A phenylalanine on one strand of the target, an N-acetyltransferase from Bacteroidota, offered its aromatic ring to the binder, an 86-residue helical minibinder. Nearby lay a patch of leucines and the charged tail of the target chain. Every structure and binding effect described here was inferred by computation, and none was measured.

Target sequence: MNKEVILNEAEHRFEIQNPEGIAFVEFNLFRNGIVFTHTEVPPALEGNGLAGALAKHVLEYAKAQNWEVLPLCPYIKGYIDRHDEYKSISSLHREK

Starting binder: DSINEEIKKLIKQIIELAKKYKYSPKAQRALKTLIALILYLLAQKDEGVNVEEILDIIEDIAEENFPEEVAKLFRRIIRLLRKRFQ

A model of the two together, with the target as the first chain:
Amino acid sequence: MNKEVILNEAEHRFEIQNPEGIAFVEFNLFRNGIVFTHTEVPPALEGNGLAGALAKHVLEYAKAQNWEVLPLCPYIKGYIDRHDEYKSISSLHREK
Amino acid sequence: DSINEEIKKLIKQIIELAKKYKYSPKAQRALKTLIALILYLLAQKDEGVNVEEILDIIEDIAEENFPEEVAKLFRRIIRLLRKRFQ
Repeated sequence: MNKEVILNEAEHRFEIQNPEGIAFVEFNLFRNGIVFTHTEVPPALEGNGLAGALAKHVLEYAKAQNWEVLPLCPYIKGYIDRHDEYKSISSLHREK
Repeated sequence: DSINEEIKKLIKQIIELAKKYKYSPKAQRALKTLIALILYLLAQKDEGVNVEEILDIIEDIAEENFPEEVAKLFRRIIRLLRKRFQ
């Protein structure tokens, strides 16, 4: 099973591609950051840690870009809930 | 409440104006994202969310992707949301 995350700029999503389907995180960019809007793992690929691999990758990518993250996607938000190292870059996790 | 109803009315106006424009795929994704952000804030009761940061993101995306006629409606929604969270 392929677990490599690639950036599909044309479709505005990060992807893991396999013969059984594409697991992905959709996004939109804004001036100094990224909104993660939807995460999907095809049923045939479930239980292989692909959503977690996507979450780690996209958050490390945003961190390397020095971007603010708005995790509207429930999976990415939940991932940040459990991984304190990303809370400082998240608009939903910073204290007012 | 009346603020929420006015925002929903403005969303309907934006959708109707959007039918007048030929959407690029970029603009279609932006519209979907902006509606999701607005509905997210409408579902919030308070508190613990940095509303001003999210409103700035809405404004940035709206200005980048839509003509002034539509962007003005998003700016009005932003003002109403700011008022709701005071």

At the start, the binder's third helix lay against that ring, target Phe30, and against target Leu70. Its second helix ran from target His12 across Asn28, Val35 and Thr37 to Leu70, Leu72 and Leu92. Each candidate was made from the best design so far, called the parent, and compared with it. All mutations were in the binder.

## Candidate 1: Val49Ile

Val49, in the loop between the second and third helices, only grazed target Lys96. Versus the parent, Val49Ile was predicted to bind about equally well. Isoleucine brushed target Leu92 as well as Lys96, but the extra carbon apparently buried too little surface to matter. Valine stayed.

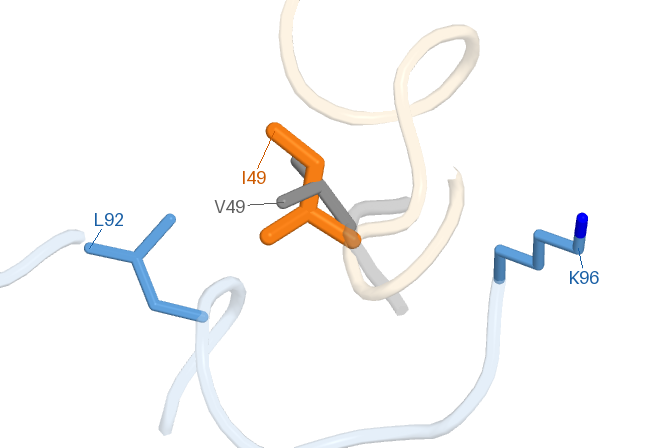
Val49Ile beside target Leu92 and Lys96, with the old side chain gray, the new one orange and the target's residues blue. The close-ups each come from a single predicted structure, whose polar contacts are dashed; the text counts only contacts that most of the models share.

## Candidate 2: Thr33Asn, Glu53Asn and Asp60Glu

Thr33, on the second helix, rested on target Asn28, Val35 and Thr37. On the third helix, Glu53 formed a salt bridge with target Arg94 while lying against the like-charged Glu68, and Asp60 paired with target Arg31. In silico, the three mutations together lowered affinity, and they were dropped.

The complex could not be placed reliably. Losing the threonine methyl or the Arg94 salt bridge might have hurt, but no single mutation could be blamed.

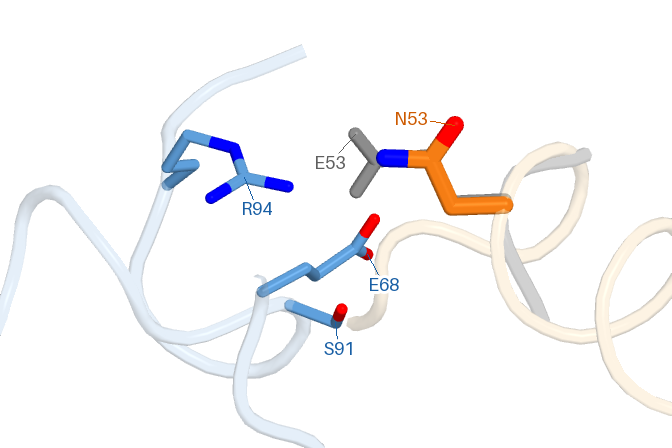
Glu53Asn, laid onto the parent's pose, with target Glu68, Ser91 and Arg94.

## Candidate 3: Lys32Ile, Asn50Thr and Glu53Asp

Lys32, on the second helix, formed a salt bridge with target Glu26. Asn50, in the loop, lightly touched target Ser91 and Lys96, and Glu53 held target Arg94. For this trio the predicted verdict was unfavorable, and the parent stood.

Again the pose was uncertain. Isoleucine removed a charge and aspartate shortened the reach of another, so two salt bridges were at risk, though their effects could not be separated.

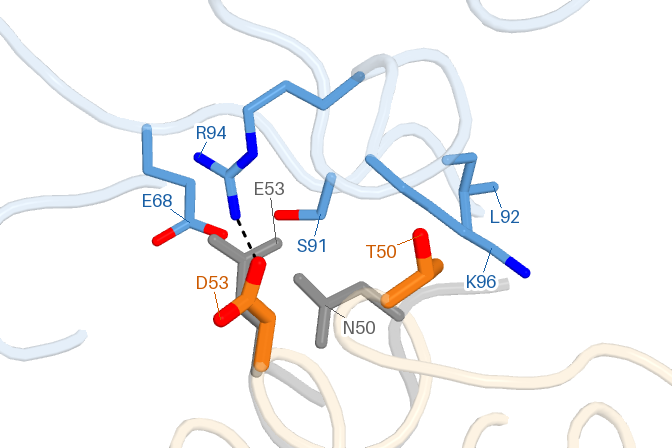
Glu53Asp and Asn50Thr with target Glu68, Ser91, Leu92, Arg94 and Lys96.

## Candidate 4: Ile61Trp

Ile61, on the third helix, sat against target Phe30. Per the model, Ile61Trp probably lowered affinity, and it was discarded. No trustworthy pose emerged. Aromatic rings often pair well, but an indole is much larger than isoleucine and may not have fitted where the helix already met the strand.

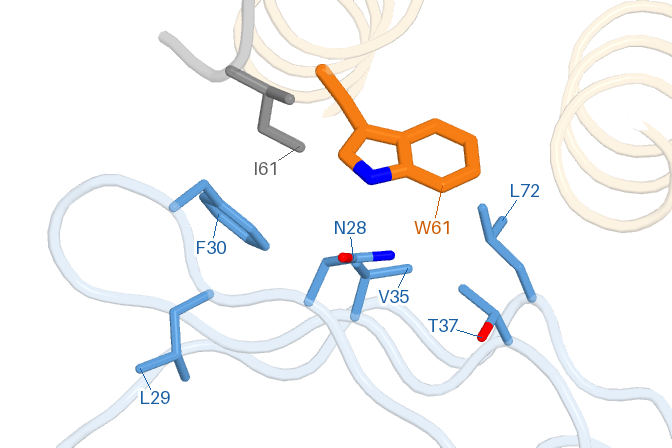
Ile61Trp with target Asn28, Leu29, Phe30, Val35, Thr37 and Leu72.

## Candidate 5: Lys32Leu

Here Lys32, the partner of target Glu26, was changed alone. Lys32Leu was predicted to bind worse than the parent, so lysine stayed. The binding mode was unresolved, but leucine cannot pair with a carboxylate. Both candidates with a hydrophobic residue here had lost ground, suggesting that the charge helped position this early design.

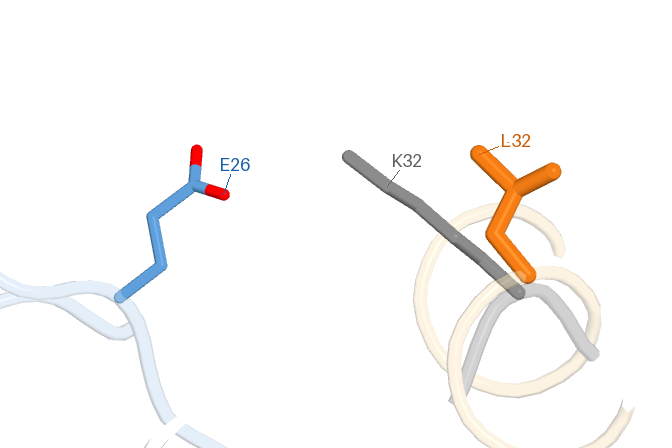
Lys32Leu beside target Glu26.

## Candidate 6: Ala36Gln

Ala36, on the second helix, scarcely reached target Leu72. In silico, Ala36Gln raised affinity, and it became the parent. Glutamine lay against Leu72 and hydrogen-bonded to the backbone of target Thr37. It probably suited this spot because its methylenes could cover a nonpolar side chain while its amide found a polar partner.

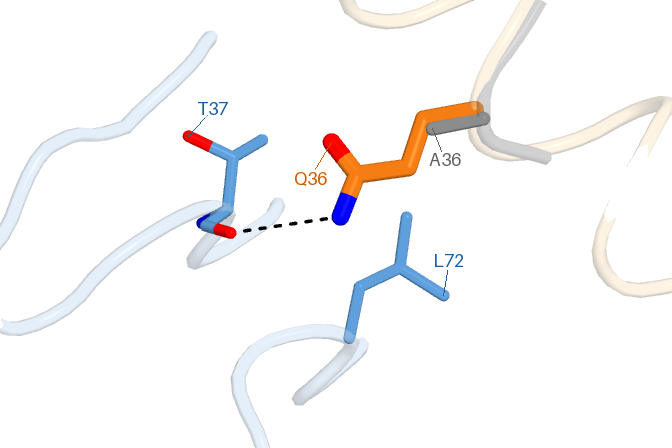
Ala36Gln with target Thr37 and Leu72.

## Candidate 7: Ile54Leu

Ile54, on the third helix, packed against target Leu70. The computed verdict on Ile54Leu was favorable, and it was carried forward. Leucine kept Leu70 and also reached target Leu92, although binder Asp60 drew away from target Arg31. The two side chains are isomers, so the gain presumably came from a shape that fitted the leucine patch better.

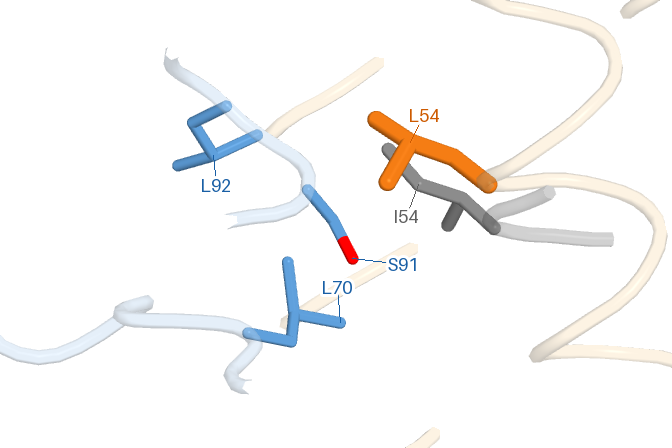
Ile54Leu with target Leu70, Ser91 and Leu92.

## Candidate 8: Gly48Asn

Gly48, in the loop, had no lasting contact with the target. Per the model, Gly48Asn probably left affinity unchanged. Asparagine leaned on target Lys96, but touching a flexible terminal residue seemed to be worth little by itself. The parent kept its glycine.

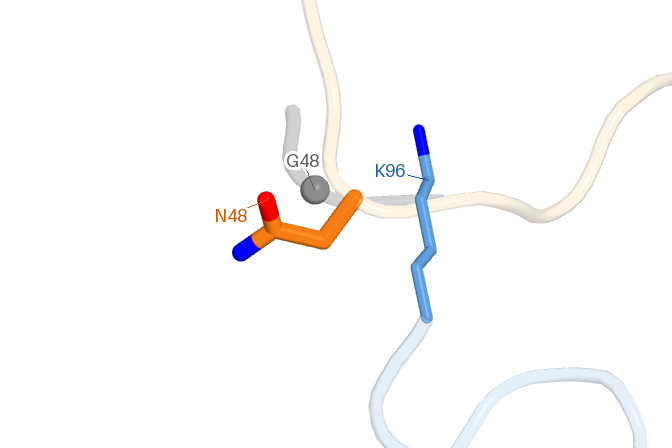
Gly48Asn beside target Lys96.

## Candidate 9: Asp60Glu

By now Asp60 only skimmed target Arg31. Asp60Glu was expected to bind about as well as the parent, and was not adopted. Glutamate packed against target Phe30 and Arg31, made a salt bridge with the arginine and hydrogen-bonded to its backbone. These contacts did not explain the flat result; perhaps desolvating and ordering a long charged side chain cost as much as it returned.

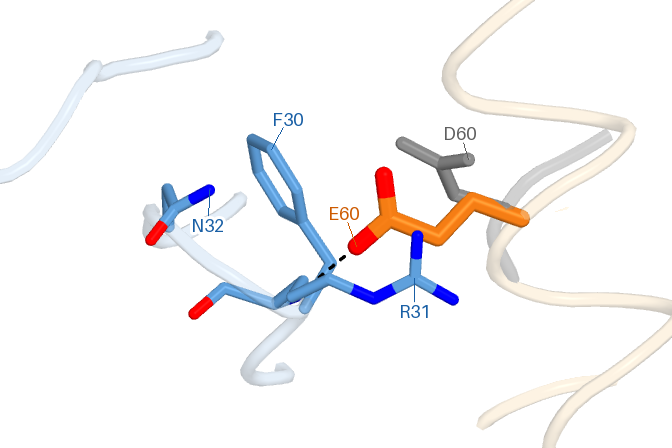
Asp60Glu with target Phe30, Arg31 and Asn32.

## Candidate 10: Glu47Arg

Glu47, in the loop, made glancing contact with target Lys96. In silico, Glu47Arg did not appreciably alter affinity, and glutamate stayed. Arginine found no stable partner on the target. Since even reversing the charge was tolerated, the side chain probably contributed little.

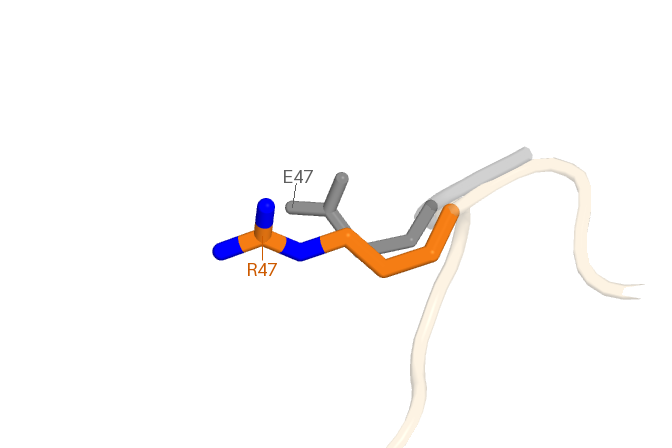
Glu47Arg, with no target residue close enough to be drawn.

## Candidate 11: Asp60Thr

The parent still had Asp60, just within reach of target Arg31. Looking at Asp60Thr, the predicted verdict was favorable, and it became the parent.

Threonine packed against target Phe30 and Arg31. One helical turn along, binder Glu64 settled on the same residues and hydrogen-bonded to the Arg31 backbone, while binder Leu54 lost target Leu70. Given the result with glutamate, a small, neutral side chain may have let the helix sit closer here without the cost of burying a charge.

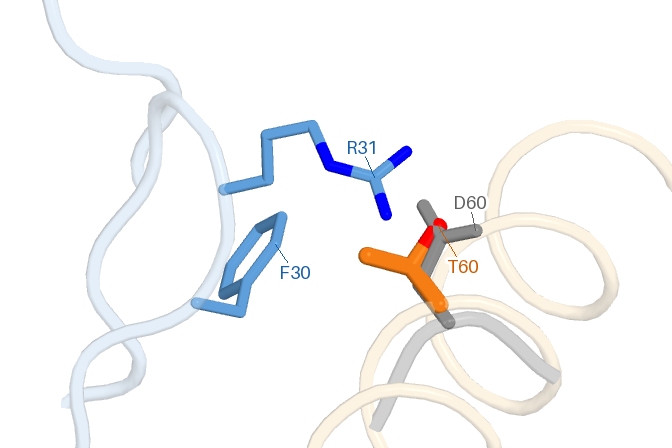
Asp60Thr with target Phe30 and Arg31.

## Candidate 12: Leu37Met

Leu37, on the second helix, spanned target Leu70 and Leu72. Per the model, Leu37Met probably lowered affinity, so leucine stayed. Methionine held Leu70 but let go of Leu72, and new contacts from binder Leu54 to target Leu70 and Ser91 did not compensate. A flexible, unbranched chain seemed less able to cover both leucines.

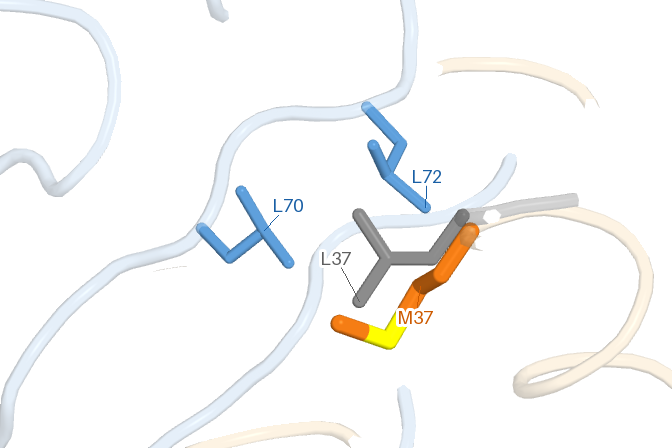
Leu37Met with target Leu70 and Leu72.

## Candidate 13: Val49Leu

In this parent, Val49 lay at the edge of target Leu92. Val49Leu was predicted to bind better, and was kept. Leucine packed properly against Leu92, and binder Leu54 picked up target Ser91. Branching one carbon farther from the backbone probably gave leucine a reach that valine and isoleucine lacked, although isoleucine had been tried in an earlier parent.

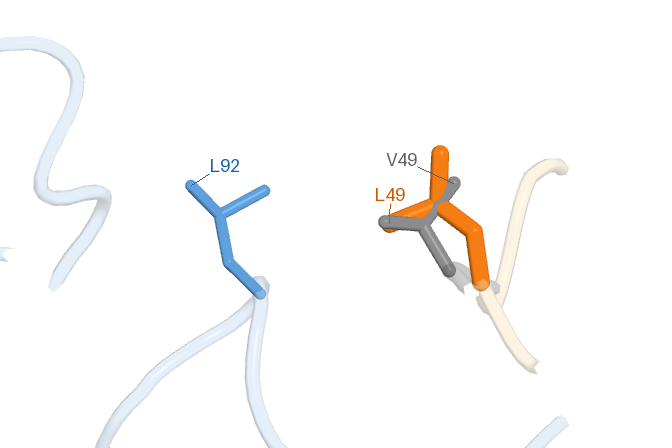
Val49Leu beside target Leu92.

## Candidate 14: Lys8Leu

Lys8, on the first helix, made no consistent contact with the target. In silico, Lys8Leu left affinity about the same, and it was not kept. Leucine made no contact either, as might be expected for a position away from the interface.

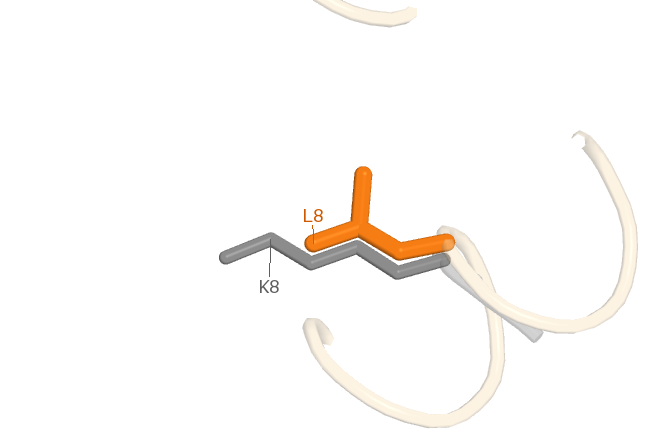
Lys8Leu, with no target residue near enough to be drawn.

## Candidate 15: Leu37Ile and Leu54Val

Leu37 still covered target Leu70 and Leu72, while Leu54 now rested on target Ser91 and Leu92. The computed verdict on the pair was favorable, and both were carried forward.

Ile37 retained both target leucines, and Val54 returned to Leu70. Binder Thr60 firmed up its contact with target Phe30, while binder Glu53 left target Ser91. With Leu49 now covering Leu92, a smaller residue at 54 may have sufficed, but neither mutation was tested alone.

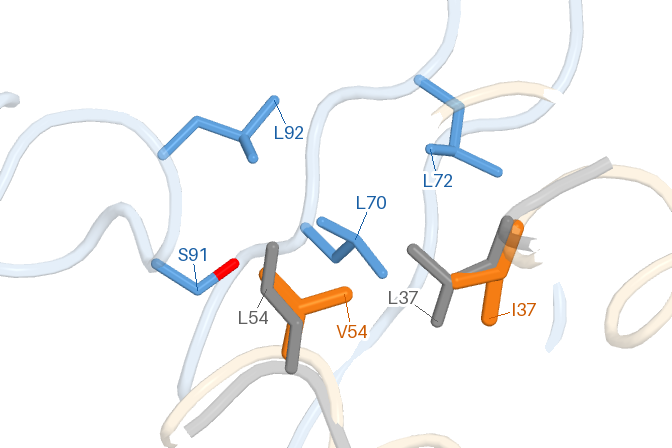
Leu54Val and Leu37Ile with target Leu70, Leu72, Ser91 and Leu92.

## Candidate 16: Gly48Asn, Asn50Asp and Arg84Lys

In the loop, Gly48 grazed target Glu95 and Asn50 lay against target Lys96. Arg84, on the fourth helix, had no regular target contact. Per the model, the three mutations together probably boosted affinity, and all were kept.

Asn48 formed a backbone-to-backbone hydrogen bond with target Lys96. Asp50 did the same with target Arg94 and packed against both basic residues. The backbone of binder Glu47 also bonded to Lys96, binder Glu53 packed on target Glu68 and Ser91, and Lys84 stayed clear. The loop appeared to pin down the target's tail, perhaps helped by the added negative charge. Gly48Asn alone had been neutral in an earlier parent, so the credit belonged to the combination.

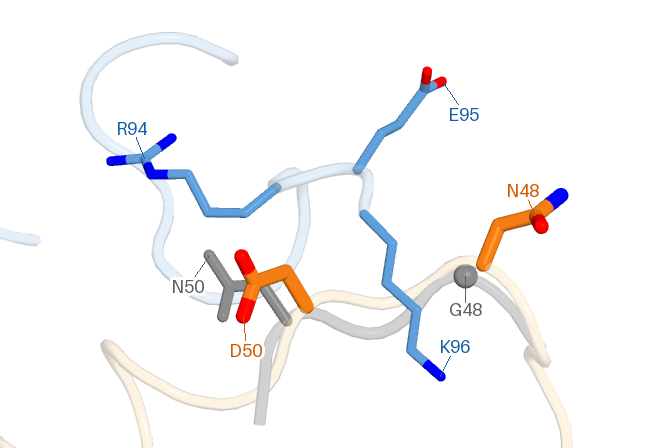
Asn50Asp and Gly48Asn with target Arg94, Glu95 and Lys96.

## The resulting design

Candidate 16 was the best overall, with a confidently modelled interface and far better predicted binding than the start. It carried Ala36Gln, Leu37Ile, Gly48Asn, Val49Leu, Asn50Asp, Ile54Val, Asp60Thr and Arg84Lys.

Final binder: DSINEEIKKLIKQIIELAKKYKYSPKAQRALKTLIQIILYLLAQKDENLDVEEVLDIIETIAEENFPEEVAKLFRRIIRLLRKKFQ

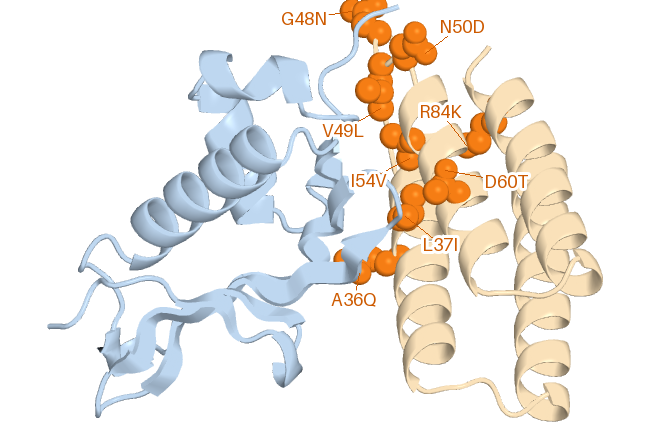
The whole final complex, with the target pale blue, the binder pale orange and the side chains that differ from the start as orange spheres.

## What the target wanted

The predictions favored branched aliphatic side chains over target Leu70, Leu72 and Leu92, supplied by binder Ile37, Leu49, Val54 and Ile57 alongside the ring of Tyr40. Target Phe30 was best served by compact neighbors, binder Ile57, Thr60 and Ile61, with Glu64 pairing with target Arg31.

Around this core, the predictions favored polar groups that met the target's backbone: binder Gln36 at target Thr37, and the binder's main chain at 47, 48 and 50 along the target's basic tail, with acidic Asp50 and Glu53 near target Arg94. Binder Arg29 and Thr33 held target His12 and Asn28, respectively.

They argued against tryptophan at binder position 61, methionine at 37 and a hydrophobic residue at 32, although the Lys32 salt bridge was not among the final contacts. Combinations that replaced Glu53 also fared worse, without isolating it as the cause. Little was predicted to come from an extra salt bridge at 60, or from changing side chains that faced no partner.